Engineer: The target is a DUF2958 domain-containing protein from Moraxella osloensis: MKNSAYVPPRQLNALTEEQKAKIDEIFDTMPKTYEQDGLGDEAVAHLHYMVETPNGYTCHWFITEKDMEEPQYQAFGLVRLHNWPSELGYISLVELCEIDSMKLDLDFKPTTLSQIYATYLNAA

The starting nanobody, numbered sequentially along its chain, is: EVQLVESGGGLVQAGGSLRLSCAASGSISRVDMMGWYRQAPGKQRVVVASIDFMGRIQYSNSVKGRFTISRDNAKNTVYLQMNSLKPEDTAVYYCWLFMFDEGDYWGQGTQVTVSS

Structure prediction before any mutation:
Amino acid sequence: MKNSAYVPPRQLNALTEEQKAKIDEIFDTMPKTYEQDGLGDEAVAHLHYMVETPNGYTCHWFITEKDMEEPQYQAFGLVRLHNWPSELGYISLVELCEIDSMKLDLDFKPTTLSQIYATYLNAA
Amino acid sequence: EVQLVESGGGLVQAGGSLRLSCAASGSISRVDMMGWYRQAPGKQRVVVASIDFMGRIQYSNSVKGRFTISRDNAKNTVYLQMNSLKPEDTAVYYCWLFMFDEGDYWGQGTQVTVSS
């Protein structure tokens, strides 16, 4: 697969060929930096990374745009860490995959930021 | 075991400044976030400021513009510069270190008292 560097290492060996192809298709077709400027909360996240921490929090990274260049040091999206409020910003997919407990959410469907606030981040 | 060593607390007049520092040591595989919480008498411990492994900084609304967090990555040390201190900033300030894979670590706390 072309994008193995952006799959958490623990998951990579367990992926089916269908899952690998689907992940590569998401990377091939998702917006690049600035391509969703002006959409506000209607911008769409295409990838979801998460960590379930030992102290009971779920940390989230919802990726709206990939970096224009490789490696993916400056992807962009919505971050929710620990019990802090969520915030938009640049996200290094390279650094996310260095976290041992990181998970790429294989069931995630393209979702607007407004819907993410209502479902994943609701009342938090 | 991770150990957090805090310094810089004390008594100061309103409008004054203090600088807290906290050095982390021990069995540290990685530091994913560091920051500061505080607990006023009879209140819950609440977040003040944090910095994460990508350098993203967050502040509580009550301290934004007055407090500045910084980190020396090479020393696993976090600092809190507290300017324009108010009596409502009086609290025990706790250093906090977070590892996604291990959870929270806390310092012993240092008292900050702001007199009017």
């Amino acid at each position: 697969m072309k994008n193995s560097a952006y799959v958490p290492p623990r998951q990579l060996n367990a992926l089916t060929e269908e899952q690998k192809a689907k992940i590569d298709e998401i990377f091939d077709t998702m917006p690049k930096t600035y391509e969703q400027d002006g959409l506000g909360d209607e911008a769409v996240a295409h990838l979801h990374y998460m960590v379930e921490t030992p102290n009971g929090y779920t940390c989230h990274w919802f990726i709206t745009e990939k970096d224009m260049e490789e490696p993916q040091y400056q992807a962009f999206g919505l971050v929710r860490l620990h019990n802090w409020p969520s915030e938009l910003g640049y996200i290094s997919l390279v650094e996310l995959c260095e976290i041992d407990s990181m998970k790429l959410d294989l069931d995630f469907k393209p979702t607007t930021l407004s819907q993410i606030y209502a479902t994943y981040l609701n009342a938090a | 075991e991770v150990q957090l060593v805090e310094s810089g607390g004390g008594l100061v007049q309103a409008g004054g400044s203090l600088r807290l520092s906290c050095a982390a040591s021990g069995s540290i595989s990685r530091v994913d976030m560091m920051g500061w919480y505080r607990q006023a008498p009879g209140k819950q411990r609440v977040v003040v400021a944090s910095i994460d492994f990508m350098g993203r900084i967050q502040y509580s609304n009550s301290v934004k513009g007055r407090f500045t967090i910084s980190r020396d990555n090479a020393k696993n040390t976090v600092y809190l510069q507290m300017n324009s201190l108010k009596p409502e900033d009086t609290a025990v300030y706790y250093c906090w270190l977070f590892m996604f894979d291990e959870g929270d670590y806390w310092g012993q706390g240092t008292q900050v008292t702001v007199s009017s």

Analyst: All structures and binding outcomes here are computed predictions, and none has been measured.

Engineer: What happens when binder arginine 30 goes to serine and glutamine 58 to asparagine?

Analyst: Arg30, in CDR1, grazes target Glu98 and Ile99. Gln58, in CDR2, lies against target Trp84 and hydrogen-bonds to Glu87 and the Pro85 backbone. Predicted binding is greatly reduced, with no reliable placement of the nanobody. Both side chains shorten, so either might lose its reach.

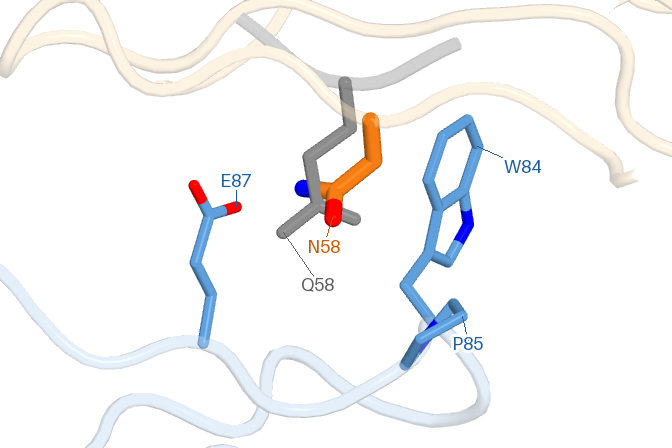
Binder glutamine 58 to asparagine beside target Trp84, Pro85 and Glu87, with the old side chain gray, the new one orange and target residues blue. Throughout, dashed lines are the polar contacts of just the one model drawn; a bond that most other predictions lack is treated as absent in the text.

Engineer: What about phenylalanine 100 to methionine with glycine 103 to glutamate, both in CDR3?

Analyst: Phe100 nestles among target Val51, Cys59, Trp61, Leu81 and Ile99, while Gly103 skims target Pro54. This candidate scores far below the starting design, and its position is uncertain. Flexible methionine may fill that hydrophobic pocket less well than a ring, though the added charge could also contribute.

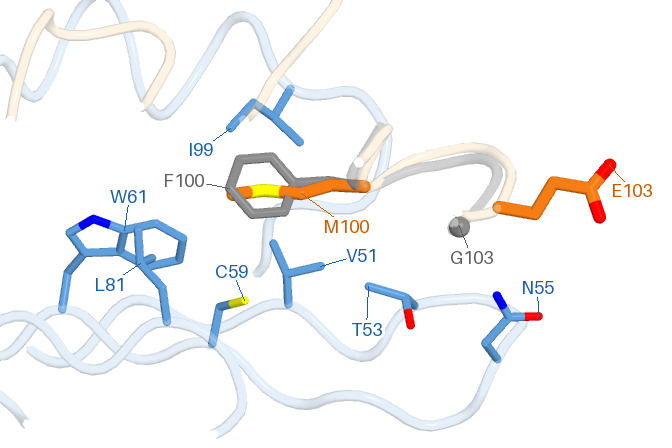
Binder phenylalanine 100 to methionine and glycine 103 to glutamate, near target Val51, Asn55, Trp61 and Ile99.

Engineer: And tyrosine 59 to phenylalanine with glycine 103 to arginine?

Analyst: Tyr59, in CDR2, only brushes target Trp84, as Gly103 does Pro54. Predicted binding is essentially unchanged, so neither mutation is kept. Phe59 makes no lasting contact and Arg103 meets target Asn55. Gains and losses in nearby contacts may cancel.

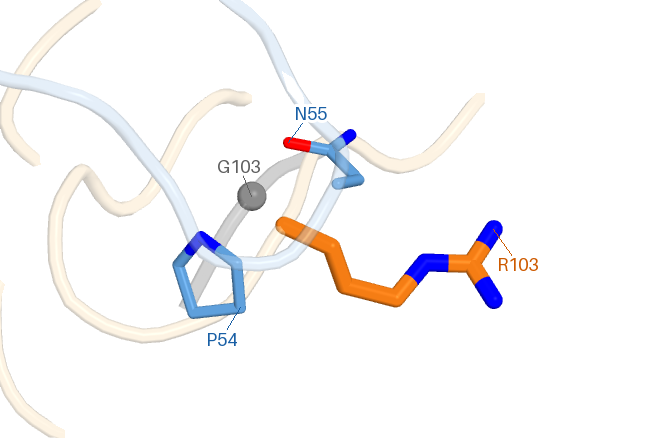
Binder glycine 103 to arginine beside target Pro54 and Asn55.

Engineer: How do aspartate 101 to isoleucine and aspartate 104 to glutamate fare?

Analyst: Binder Asp101 hydrogen-bonds to target Ser101, despite lying near the like-charged target Asp100. Binder Asp104 bonds to target Asn55 and His82. The pair is expected to hurt badly, leaving no dependable binding mode. Isoleucine's side chain cannot hydrogen-bond, and glutamate's extra length may misplace the charge.

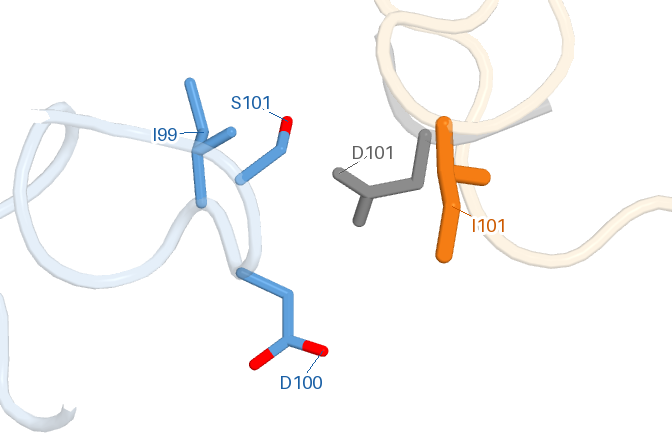
Binder aspartate 101 to isoleucine near target Ile99, Asp100 and Ser101.

Engineer: Suppose phenylalanine 98 and aspartate 104 both go to asparagine?

Analyst: Phe98, in CDR3, rests on target Thr53 and His82, and Asp104 has its bonds to Asn55 and His82. The candidate scores far below the start, without a trustworthy arrangement. Losing either the hydrophobic surface or the charge could be responsible.

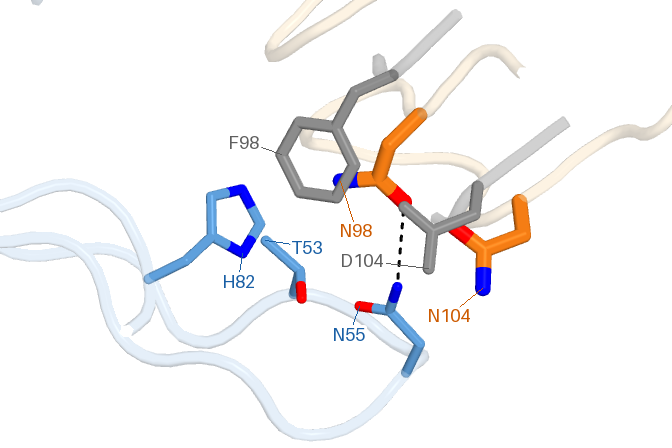
Binder phenylalanine 98 and aspartate 104 to asparagine, near target Thr53, Asn55 and His82.

Engineer: What of serine 50 to aspartate and tyrosine 59 to lysine?

Analyst: Both CDR2 residues touch target Trp84, Ser50 closely and Tyr59 faintly. Predicted binding is sharply reduced, and the complex is poorly defined. An aspartate pressed against tryptophan may be costly to strip of water, although the lysine cannot be excluded.

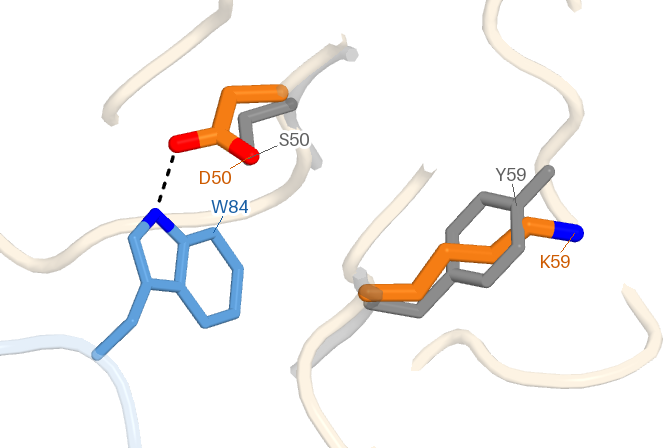
Binder serine 50 to aspartate and tyrosine 59 to lysine, beside target Trp84.

Engineer: And arginine 56 to serine with aspartate 101 to tryptophan?

Analyst: Arg56, in CDR2, lies against target Val79 and bonds to the Tyr90 backbone, while Asp101 bonds to target Ser101. These mutations are expected to hurt severely, and no clear placement emerges. Serine probably cannot span the gap, and bulky tryptophan cannot reproduce aspartate's bonds.

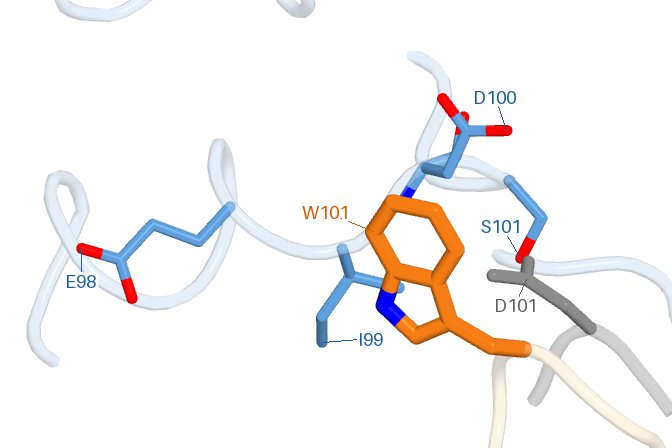
Binder aspartate 101 to tryptophan near target Glu98, Ile99, Asp100 and Ser101.

Engineer: What about serine 50 to alanine with methionine 54 to glutamine?

Analyst: Ser50 meets target Trp84, and Met54, in CDR2, contacts target Ile91, Ser92, Glu95 and Leu96. Predicted binding is improved, and this becomes the current lead. Ala50 stays against Trp84, while Gln54 hydrogen-bonds to Glu95 and the Ser92 backbone. Binder Arg30 also gains a salt bridge with target Glu98, and binder Met33 reaches Trp84. A methyl plausibly suits the tryptophan and an amide the polar patch, but their shares cannot be separated.

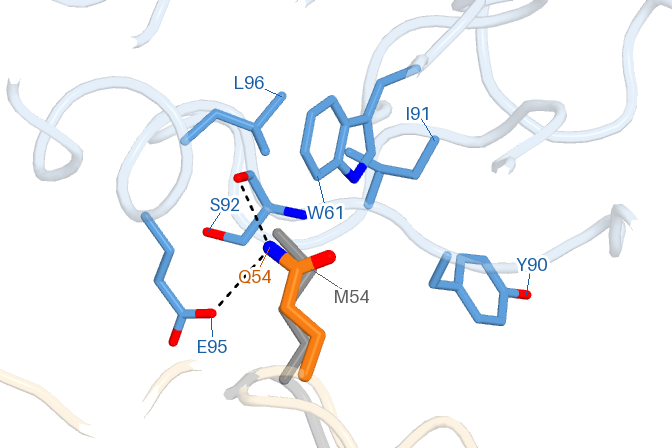
Binder methionine 54 to glutamine near target Ile91, Ser92, Glu95 and Leu96.

Engineer: On that lead, how do arginine 30 to tyrosine and glycine 103 to isoleucine do?

Analyst: Arg30 now pairs with target Glu98, and Gly103 still grazes target Pro54. The candidate scores far below the current lead. Tyr30 has no persistent contact, and Ile103 only skims target Pro54 and Asn55. The missing salt bridge is a likely cost, though branched isoleucine may also strain the loop.

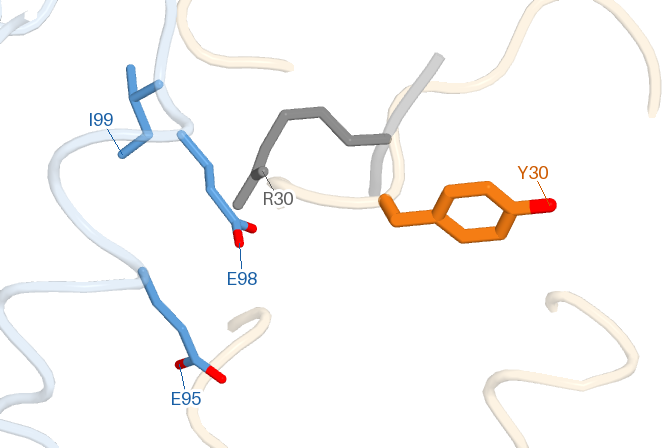
Binder arginine 30 to tyrosine near target Glu95, Glu98 and Ile99.

Engineer: And phenylalanine 100 to tryptophan with glycine 103 to arginine?

Analyst: Phe100 sits among target Val51, Cys59, Trp61 and Ile99, with Gly103 at the fringe by Pro54. Predicted binding is heavily reduced, and the nanobody's position becomes doubtful. Arg103 is tolerated in the earlier pairing, which suggests tryptophan is too large for the pocket.

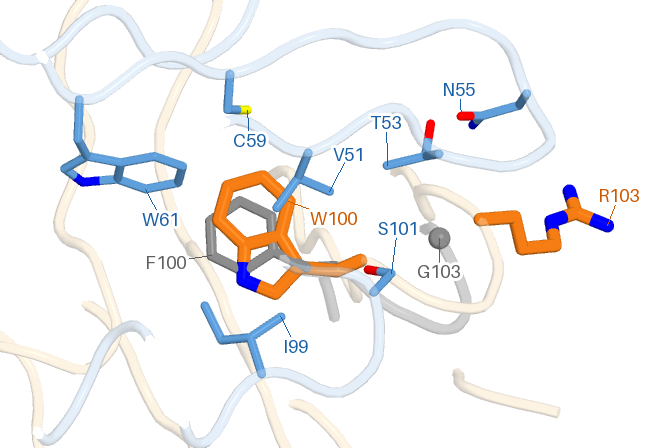
Binder phenylalanine 100 to tryptophan and glycine 103 to arginine, near target Val51, Asn55, Trp61 and Ile99.

Engineer: What about glutamine 58 to asparagine with phenylalanine 98 to leucine?

Analyst: In the current lead, Gln58 only rests on target Trp84, and Phe98 touches target Thr53 and His82. The pair is expected to help, and both carry forward. Asn58 keeps the Trp84 contact. Leu98 moves against target Tyr57, which binder Asp104 now bonds to, while binder Trp96 leaves target His82. Smaller but still hydrophobic, leucine may let CDR3 settle against Tyr57. Asn58 is evidently acceptable in this setting, despite its part in the first candidate.

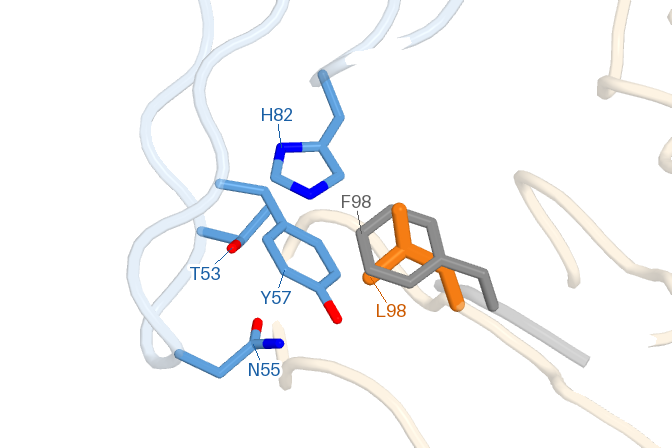
Binder phenylalanine 98 to leucine near target Thr53, Asn55, Tyr57 and His82.

Engineer: How about glycine 103 to tyrosine and aspartate 104 to leucine?

Analyst: Gly103 lightly touches target Pro54 and Asn55, and Asp104 hydrogen-bonds to target Asn55 and Tyr57. This scores far below the current lead, with no credible binding mode. Leucine cannot make those bonds. Glutamate and asparagine fare similarly, suggesting a preference for a short acid, though each comes with another mutation.

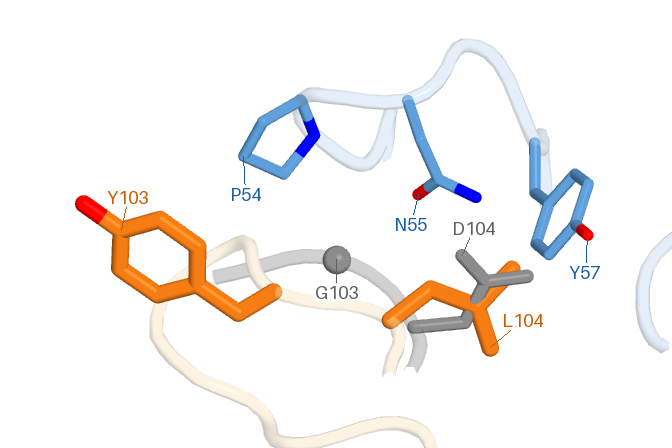
Binder aspartate 104 to leucine and glycine 103 to tyrosine, overlaid on the lead's pose near target Pro54, Asn55 and Tyr57.

Engineer: And phenylalanine 100 to isoleucine with aspartate 101 to glutamine?

Analyst: Phe100 fills its pocket, and binder Asp101 bonds to target Ser101 and the Asp100 backbone. Predicted binding is much reduced. Ile100 stays in the pocket, gaining target Thr53 but losing Cys59. Gln101 touches target Ile99 and Asp100 without the hydrogen bonds. Those losses probably outweigh any relief from charge repulsion.

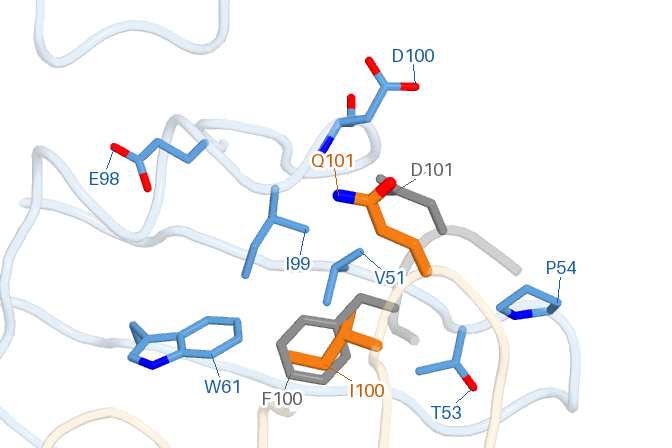
Binder phenylalanine 100 to isoleucine and aspartate 101 to glutamine, near target Val51, Trp61, Ile99 and Asp100.

Engineer: What happens with phenylalanine 53 to tyrosine and arginine 56 to lysine?

Analyst: Phe53, in CDR2, contacts target Trp61, Glu95, Leu96 and Ile99. Arg56 meets target Val79 and the Tyr90 backbone. The pair is expected to hurt. Tyr53 hydrogen-bonds to Trp61 and Lys56 forms a salt bridge with target Glu87, but their Ile99 and Val79 contacts vanish, as do binder Gln54's hydrogen bonds. The new polar links seem not to repay that disruption.

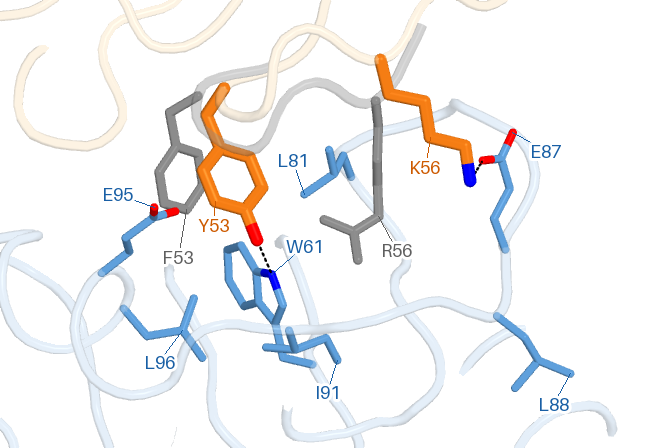
Binder phenylalanine 53 to tyrosine and arginine 56 to lysine, near target Trp61, Leu81, Glu87 and Leu96.

Engineer: And aspartate 52 to glutamate with arginine 56 to phenylalanine?

Analyst: Asp52, in CDR2, touches target Leu81, and Arg56 has its Val79 and Tyr90 contacts. This candidate scores above the current lead and replaces it. Glu52 reaches both Leu81 and target Trp84, while Phe56 lies across target Val79, Glu87 and Gly89. Binder framework residue Tyr37 now bonds to target Tyr57 in place of Asp104. A flat ring may suit these strands, especially where Gly89 leaves room, though the longer glutamate could contribute too.

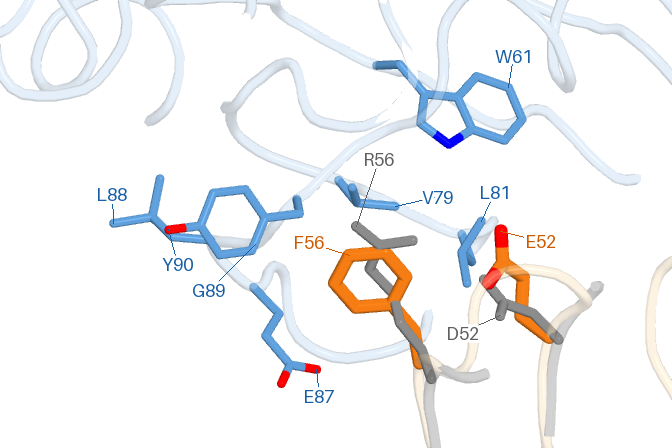
Binder arginine 56 to phenylalanine and aspartate 52 to glutamate, near target Val79, Leu81, Glu87 and Gly89.

Engineer: What if phenylalanine 56 goes to arginine and asparagine 58 to serine?

Analyst: Phe56 covers target Val79, Glu87 and Gly89, and Asn58 adjoins target Trp84. Predicted binding is reduced. Arg56 regains the bond to the target's Tyr90 backbone but gives up the ring's contacts, and binder Tyr37 loses its bond. Since Ser58 still touches Trp84, losing the ring is the likelier cause.

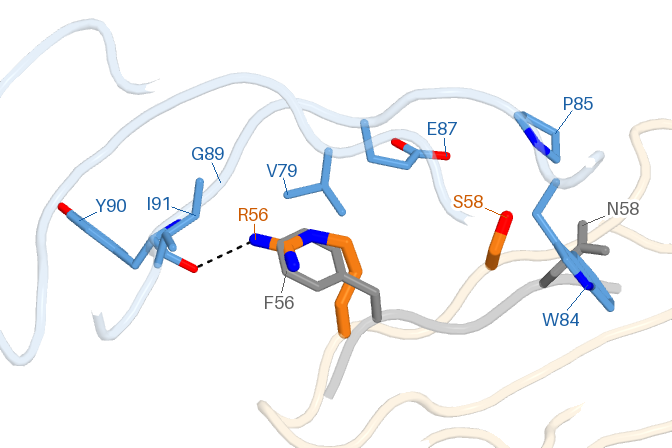
Binder phenylalanine 56 to arginine and asparagine 58 to serine, near target Val79, Trp84, Gly89 and Tyr90.

Engineer: How do arginine 30 to serine and aspartate 101 to glycine fare?

Analyst: Arg30 pairs with target Glu98 and touches Ile99, while binder Asp101 bonds to target Asp100 and Ser101. They are expected to hurt greatly. Ser30 makes no stable contact, and Gly101 merely brushes target Pro54 and Ser101. Two polar anchors on the same stretch of target disappear together, which probably explains the size of the drop.

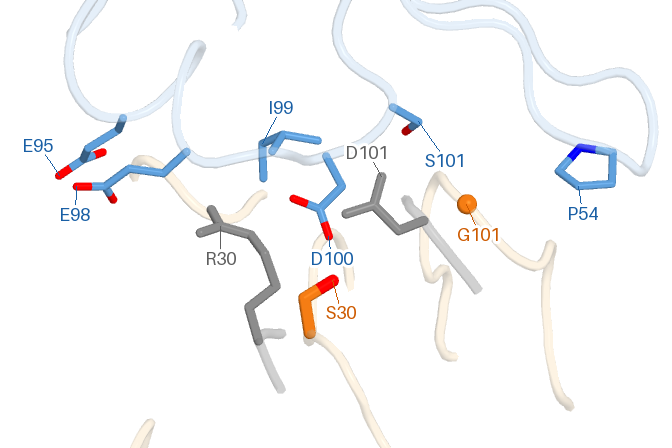
Binder aspartate 101 to glycine and arginine 30 to serine, near target Glu98, Asp100 and Ser101.

Engineer: And phenylalanine 53 to tyrosine with phenylalanine 56 to threonine?

Analyst: Phe53 rests on target Glu95 and Ile99, and Phe56 spans target Val79, Glu87 and Gly89. The candidate scores below the current lead. Tyr53 again loses Ile99. Thr56 keeps Glu87 but trades Val79 and Gly89 for target Leu81 and Trp84. Both patches may prefer a plain hydrophobic ring.

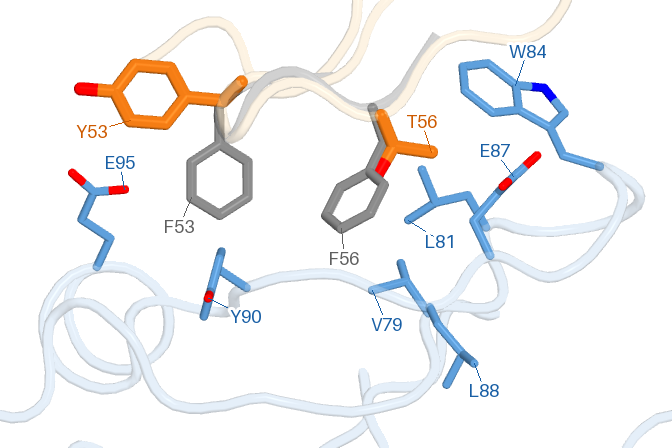
Binder phenylalanine 56 to threonine and phenylalanine 53 to tyrosine, near target Val79, Leu81, Trp84 and Glu95.

Engineer: What about arginine 30 to serine with asparagine 58 to arginine?

Analyst: Arg30 holds target Glu98 and Ile99, and Asn58 touches target Trp84. Predicted binding is reduced. Arg58 keeps Trp84 and adds target Pro85, but Ser30 loses hold of the target and binder Tyr37's bond disappears. The extra contact probably cannot offset the lost salt bridge.

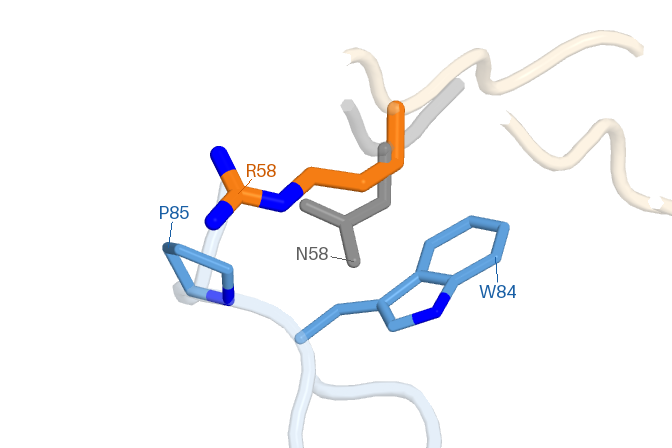
Binder asparagine 58 to arginine beside target Trp84 and Pro85.

Engineer: Which design comes out best overall?

Analyst: The current lead, with Ala50, Glu52, Gln54, Phe56, Asn58 and Leu98, scores far above the start and has a confidently predicted interface. Its sequence is: EVQLVESGGGLVQAGGSLRLSCAASGSISRVDMMGWYRQAPGKQRVVVAAIEFQGFINYSNSVKGRFTISRDNAKNTVYLQMNSLKPEDTAVYYCWLLMFDEGDYWGQGTQVTVSS

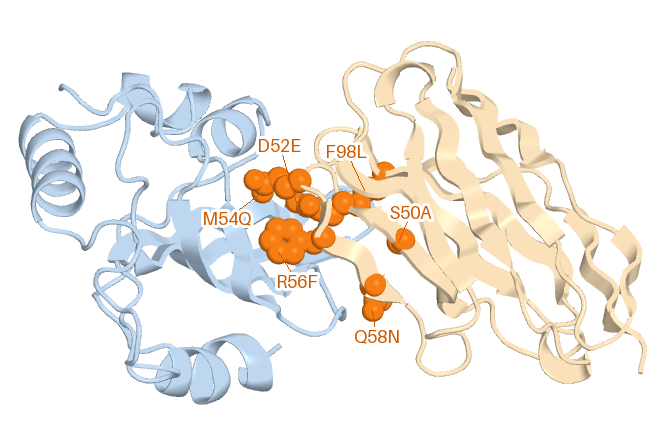
The final complex, with the target pale blue, the binder pale orange and side chains that differ from the start as orange spheres.

Engineer: What does this target want from a binder?

Analyst: Every candidate pairs two mutations, so single-position preferences are inferences. The predictions favor phenylalanine at binder position 100, in the pocket around target Val51, Cys59, Trp61 and Ile99. They also favor it at 53, against target Glu95 and Ile99, and at 56, over target Val79 and Gly89. Binder Met33, Ala50, Glu52 and Asn58 surround target Trp84, while binder Tyr37, Trp96 and Leu98 engage target Tyr57.

The favored polar anchors are binder Arg30 to target Glu98, binder Gln54 to the target's Ser92 backbone, binder Asp101 to target Ser101, and binder Asp104 to target Asn55. The predictions argue against replacing Arg30 or either aspartate, resizing Phe100, adding a hydroxyl at 53, or putting aspartate at 50. They give little reason to change peripheral positions 59 and 103, or to trade a well-seated ring for a new hydrogen bond.